Editing a nanobody against a bacterial HicA toxin

The target is a bacterial HicA family toxin from a type II toxin-antitoxin system.

Target sequence: MKSYTPKEIVEILIAHGFEPARIKGSHHVYVNRATGKRTVVPMHNKDLKKGTLHGILKQAGIDLKD

Starting nanobody, numbered sequentially along its chain: EVQLVESGGGLVQAGGSLRLSCAASGFEEDTEYSGWYRQAPGKQRVVVASIFSNGGTAYPDSVKGRFTISRDNAKNTVYLQMNSLKPEDTAVYYCAKFYWEDITVIIHWGQGTQVTVSS

All structures and binding outcomes described here are computed predictions, not laboratory measurements.

Q: With the starting nanobody as the reference, what do the CDR3 edits I103D and I107L do together?

A: Predicted binding is reduced, and the reference stays. Binder I103 rests against target H28 and M43, and binder I107 against target P20. The variant cannot be placed reliably, so its contacts are unknown. Either the new charge at 103 or the altered branching at 107 could disturb a nonpolar fit.

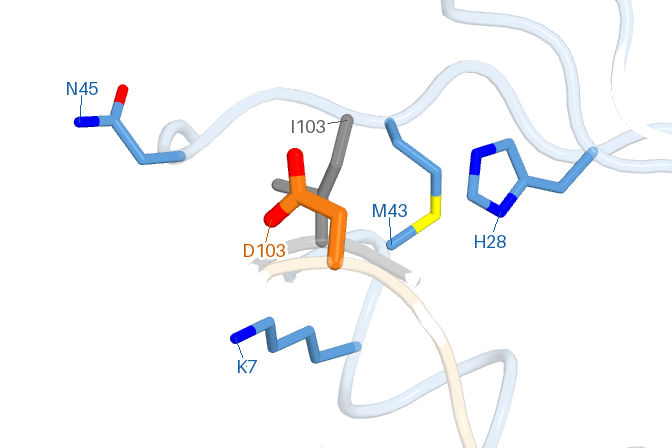
I103D is shown with the old side chain in gray, the new one in orange, and target K7, H28, M43 and N45 in blue. These views use one predicted model apiece and draw its polar contacts as dashes; the text counts only contacts that most of the models share.

Q: How does Y33P in CDR1 fare?

A: Predicted binding is essentially unchanged, and the edit is not kept. The tyrosine lies against target I14, whereas the proline meets target E11. Binder S50 gains contact with target A15, binder S53 forms hydrogen bonds to target E11, and binder E32 no longer sits near that like charge. These gains may offset the loss of the aromatic ring.

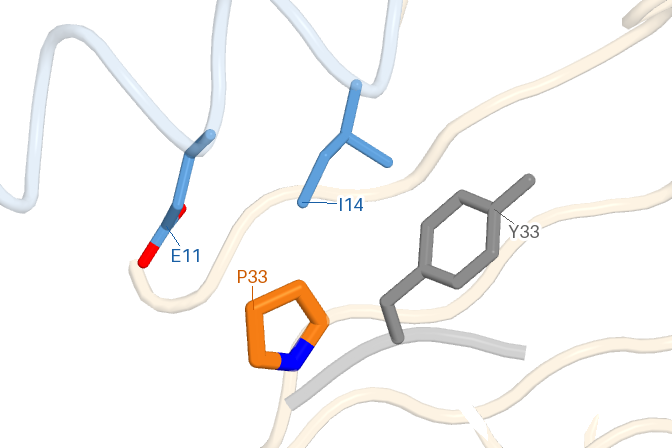
Y33P is shown beside target E11 and I14.

Q: What happens when F52L and A58Y in CDR2 are combined with I103D in CDR3?

A: The calculation favors this variant, which becomes the reference. Binder L52 keeps the phenylalanine's contacts with target E11 and A15. Where binder A58 only grazes target A15, the larger tyrosine covers both A15 and H16. Binder D103 stays against target M43 and makes a backbone hydrogen bond to target H28. Binder Y33 and S50 also close in on target A15, the serine hydrogen bonding to its backbone, and binder E32 is no longer near target E11.

Fuller coverage of the target helix plausibly helps, though no single edit can be credited. Since D103 is accommodated here, suspicion for the earlier setback shifts toward I107L, although the surrounding edits differ.

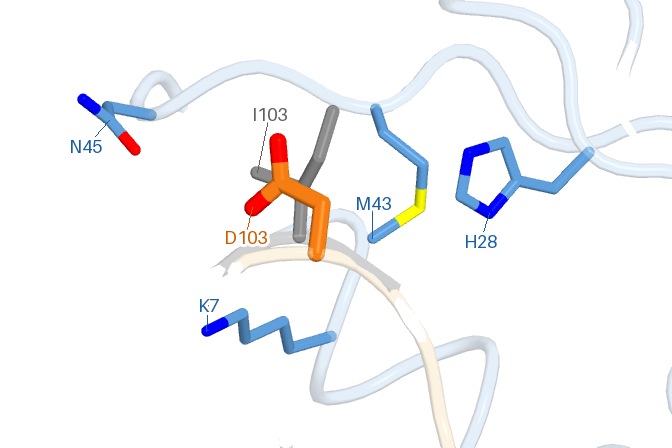
I103D is shown among target K7, H28, M43 and N45.

Q: What is the effect of D102Y in CDR3?

A: It leaves predicted binding about the same, so D102 stays. Aspartate and tyrosine both make a backbone hydrogen bond to target K7. A contact made through the main chain can survive a very different side chain, which probably explains the indifference.

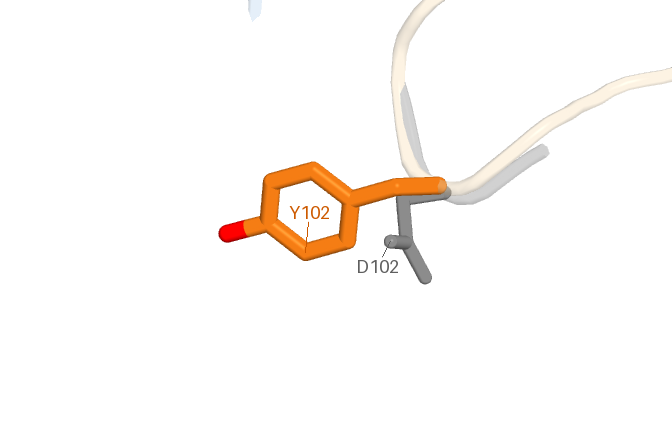
D102Y is shown with no target residue near enough to draw.

Q: What comes of pairing Y33E in CDR1 with S50G in CDR2?

A: Predicted binding is greatly reduced, and both edits are dropped. In the reference, binder Y33 covers target I14 and A15, while binder S50 touches A15 and hydrogen bonds to its backbone. No dependable arrangement emerges for the variant. Glutamate would bring charge to a nonpolar patch near the target's acidic E11, and glycine lacks the serine hydroxyl, so either edit could be costly.

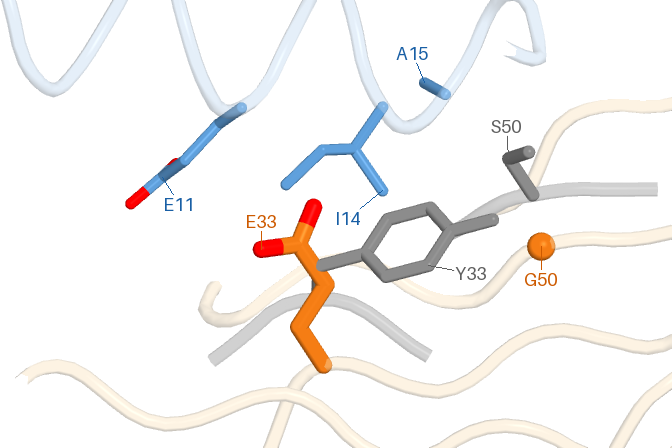
Y33E and S50G are shown with target E11, I14 and A15.

Q: How do S50I and Y58V, both in CDR2, affect the design?

A: The pair is strongly disfavored by the calculation, and the reference holds. The variant's position on the target is too uncertain to read contacts from. Isoleucine cannot supply the serine's side-chain hydrogen bond to the backbone of target A15, and valine may be too short to span target A15 and H16 as tyrosine does. Their separate effects are unresolved.

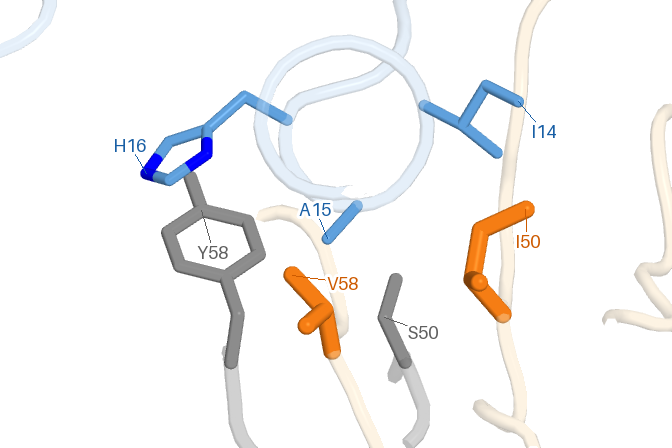
S50I and Y58V are shown with target I14, A15 and H16.

Q: What about S53N in CDR2 together with D103Y in CDR3?

A: Predicted binding is reduced, and neither edit is carried forward. Binder S53 hydrogen bonds to target E11, but the asparagine finds no lasting partner. Binder Y103 reaches target K7, M43, H44 and N45, yet lacks the aspartate's backbone hydrogen bond to target H28. Binder S50 also loses its snug fit against target A15, and binder E32 again approaches target E11. The tyrosine's wider reach seems not to repay the lost hydrogen bonds and renewed repulsion.

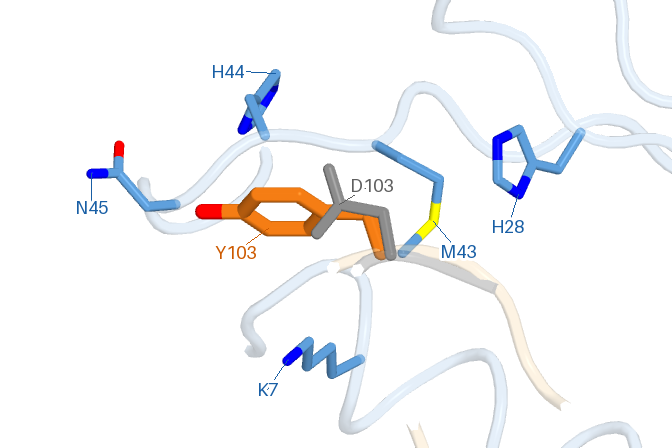
D103Y is shown with target K7, H28, M43, H44 and N45.

Q: What does F98L in CDR3 do?

A: Predicted binding is improved, making this variant the reference. The phenylalanine touches target E11 and I14, while leucine keeps only I14. Binder V47 also loses contact with target G17, and binder L52 with target A15. The benefit belongs to this lone edit, but the contacts do not explain it. Perhaps a smaller nonpolar side chain fits more easily beside the helix.

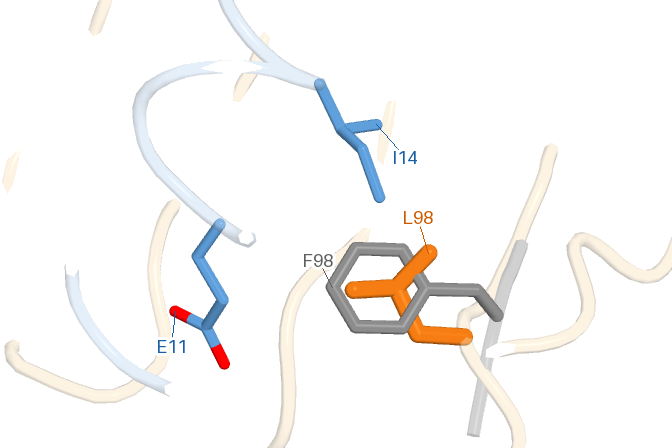
F98L is shown beside target E11 and I14.

Q: How does the charge reversal E101R in CDR3 turn out?

A: The calculation has no clear preference, and E101 remains. Neither side chain engages the target consistently, which may be why the charge matters little. Elsewhere, binder T31 gains a hydrogen bond to target E11, while framework Q44 loses contact with target R33.

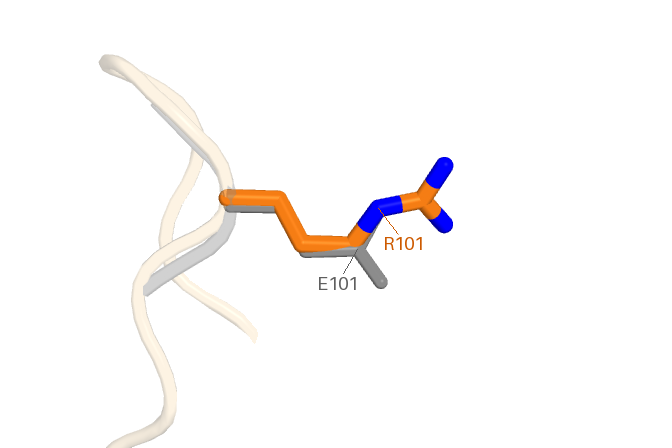
E101R is shown with no target residue within drawing range.

Q: What follows from Y99T and D102G in CDR3?

A: Predicted binding is improved, and both edits enter the reference. Neither tyrosine nor threonine at 99 holds a target contact, and glycine at 102 preserves the backbone hydrogen bond to target K7. The gains appear elsewhere: framework Y37 and Q44 hydrogen bond to the backbones of target I14 and A34, respectively, and binder T104 meets target I23. Smaller residues may let the loop settle differently, but which edit matters is unknown.

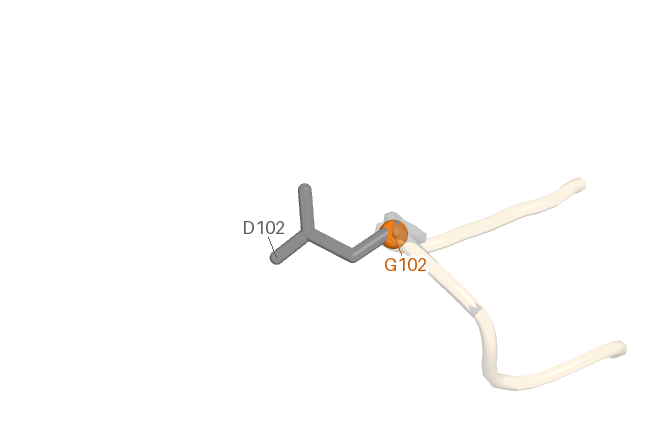
D102G is shown with no target residue close enough to include.

Q: What is the result of W100L in CDR3?

A: Predicted binding is sharply reduced, so the tryptophan stays. Its broad ring system lies against target K7, V10 and M43, whereas leucine merely brushes K7. The framework also loses its hydrogen bonds from Y37 and Q44, along with the contact between Q44 and target R33. This suggests that W100 is an anchor whose size helps seat the rest of the nanobody.

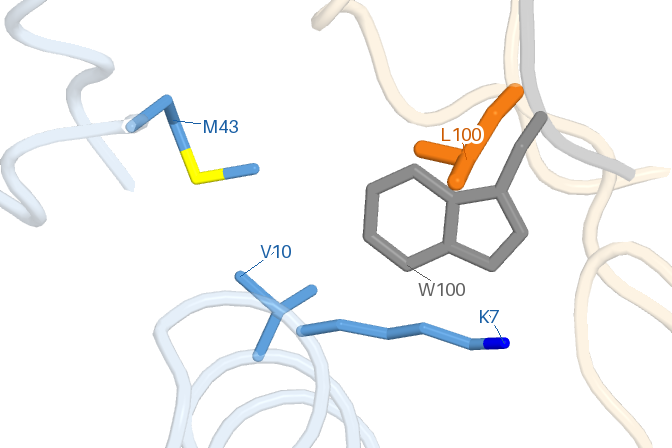
W100L is shown with target K7, V10 and M43.

Q: How does the design respond to L52E in CDR2 plus G102W in CDR3?

A: The calculation strongly disfavors the variant, and it is set aside. Binder L52 leans on target E11, but the glutamate sits by target I12 and A15 instead, possibly repelled by the like charge. Binder W102 keeps the backbone hydrogen bond to target K7, while binder T104 loses target I23. The earlier tolerance of tyrosine at 102 points toward L52E as the cause, though losing glycine's flexibility could also count.

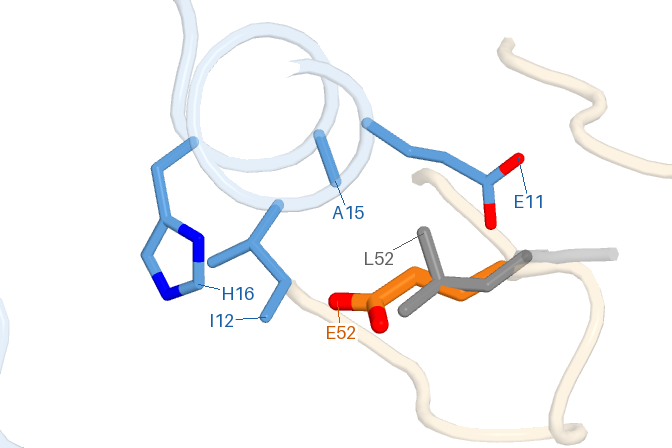
L52E is shown with target E11, I12, A15 and H16.

Q: What does V105A in CDR3 change?

A: Predicted binding is roughly unchanged, and the reference keeps valine. Valine nestles among target V10, I14, P20 and Y30, which alanine only skims. Binder Q44 loses its hydrogen bond to target A34, and binder T104 its contact with target I23. In possible compensation, binder Y33 gains a backbone hydrogen bond to target E11, and binder Y37 and L52 reach target G17 and I12, respectively.

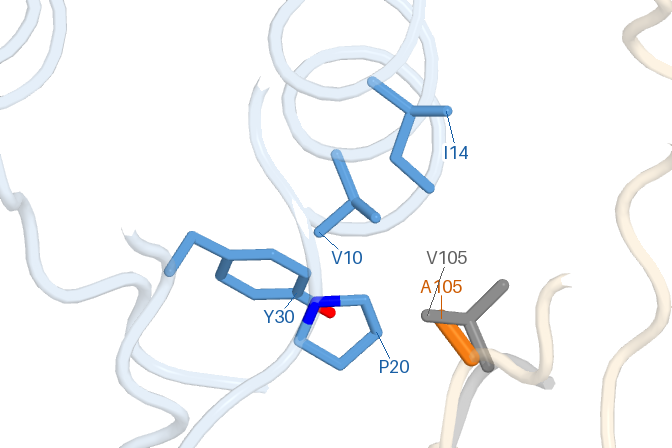
V105A is shown among target V10, I14, P20 and Y30.

Q: What happens with L52H in CDR2 alongside W100Y and I107K in CDR3?

A: Predicted binding is reduced by a wide margin, and the reference stands. The nanobody sits differently on the target. Binder residue 52 moves from target E11 to V10 and I14, and residue 100 leaves target K7, V10 and M43 for I23. Binder I107 lies along target I14, E19 and P20, whereas the lysine forms a salt bridge with E19 but comes near the target's positive R33. Losing the tryptophan plausibly contributes, though the combined edits and shifted placement prevent a firm assignment.

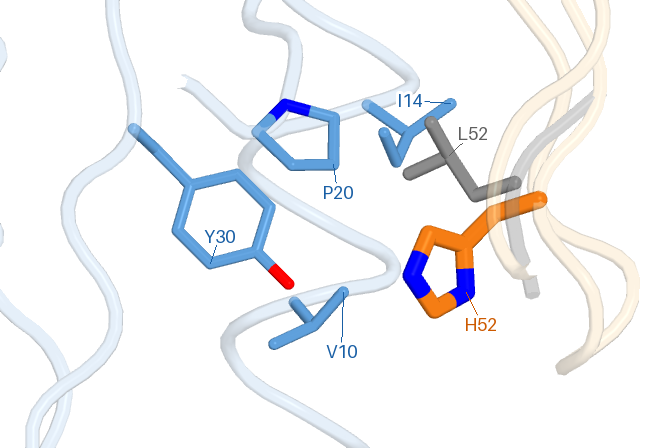
L52H is shown with target V10, I14, P20 and Y30, with the old binder laid onto the new pose.

Q: How does T104I in CDR3 compare with the reference?

A: Predicted binding is about level, and the edit is not adopted. Both side chains touch target I23. Both also branch near the backbone, so shape may matter more here than the threonine hydroxyl.

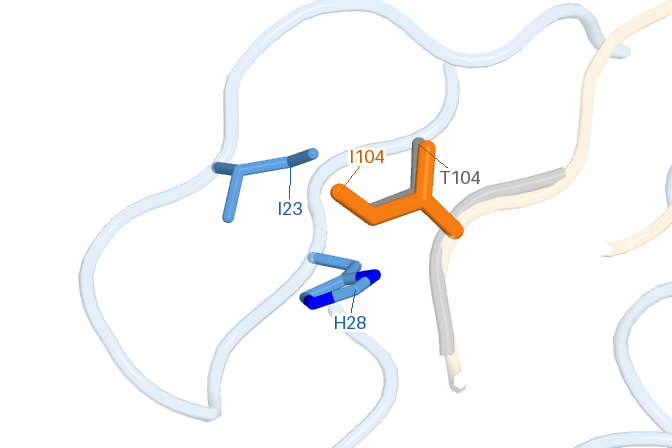
T104I is shown beside target I23 and H28.

Q: What effect does E32D in CDR1 have?

A: It leaves predicted binding effectively unchanged, and E32 is retained. Neither residue makes a persistent target contact, so shortening the side chain while keeping its charge presumably alters little at the interface.

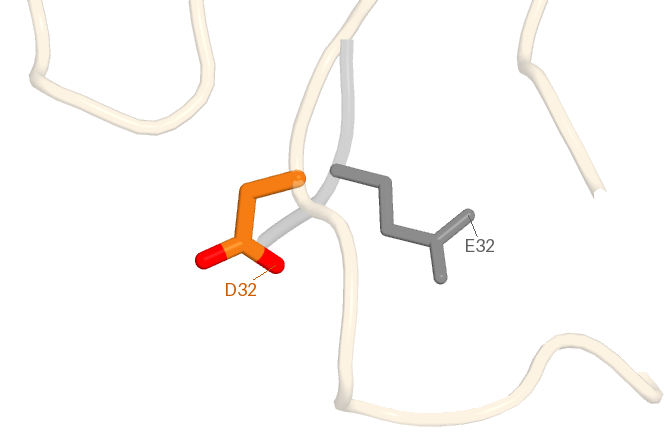
E32D is shown with no target residue near enough to appear.

The best design overall carries F52L, A58Y, F98L, Y99T, D102G and I103D. Its predicted binding is greatly improved over the start, with moderate confidence in the modelled interface.

Final sequence: EVQLVESGGGLVQAGGSLRLSCAASGFEEDTEYSGWYRQAPGKQRVVVASILSNGGTYYPDSVKGRFTISRDNAKNTVYLQMNSLKPEDTAVYYCAKLTWEGDTVIIHWGQGTQVTVSS

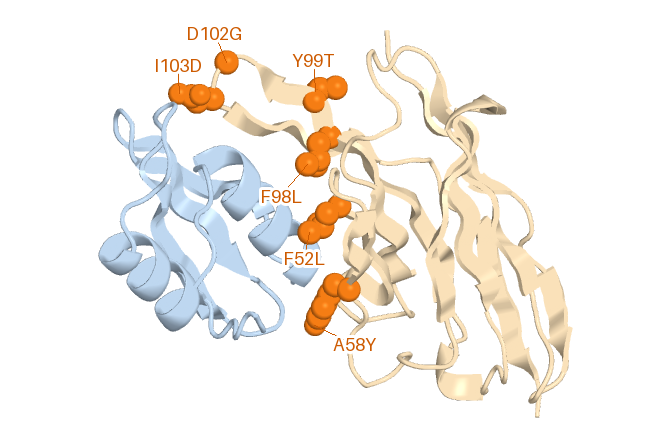
The whole final complex is shown with the target in pale blue, the binder in pale orange, and side chains that differ from the start as orange spheres.

Against this target, the predictions favor a binder that covers the helical surface from target K7 to H16 with nonpolar and aromatic side chains. The clearest preferences, each isolated by a single edit, are tryptophan over leucine at binder position 100, against target K7, V10 and M43, and leucine over phenylalanine at 98, against target I14. Combined edits support leucine at 52, beside target E11, and tyrosine at 58, over target A15 and H16. Binder Y33, V105 and I107 extend this coverage, although proline at 33 and alanine at 105 are tolerated.

The favored designs also keep small polar residues where hydrogen bonds form: binder S50 to the backbone of target A15, binder S53 to target E11, and binder D103 in a backbone bond to target H28. Position 102 holds target K7 through the main chain, and glycine there is favored together with threonine at 99. Framework Y37 and Q44 add bonds to the target backbone, while binder positions 32, 101 and 104 accept the substitutions tried.

The predictions argue most directly against shrinking binder W100. Less certainly, because these edits come in combinations, they argue against acidic side chains at binder positions 33 and 52 near target E11, and against replacing binder S50, S53, Y58 or I107.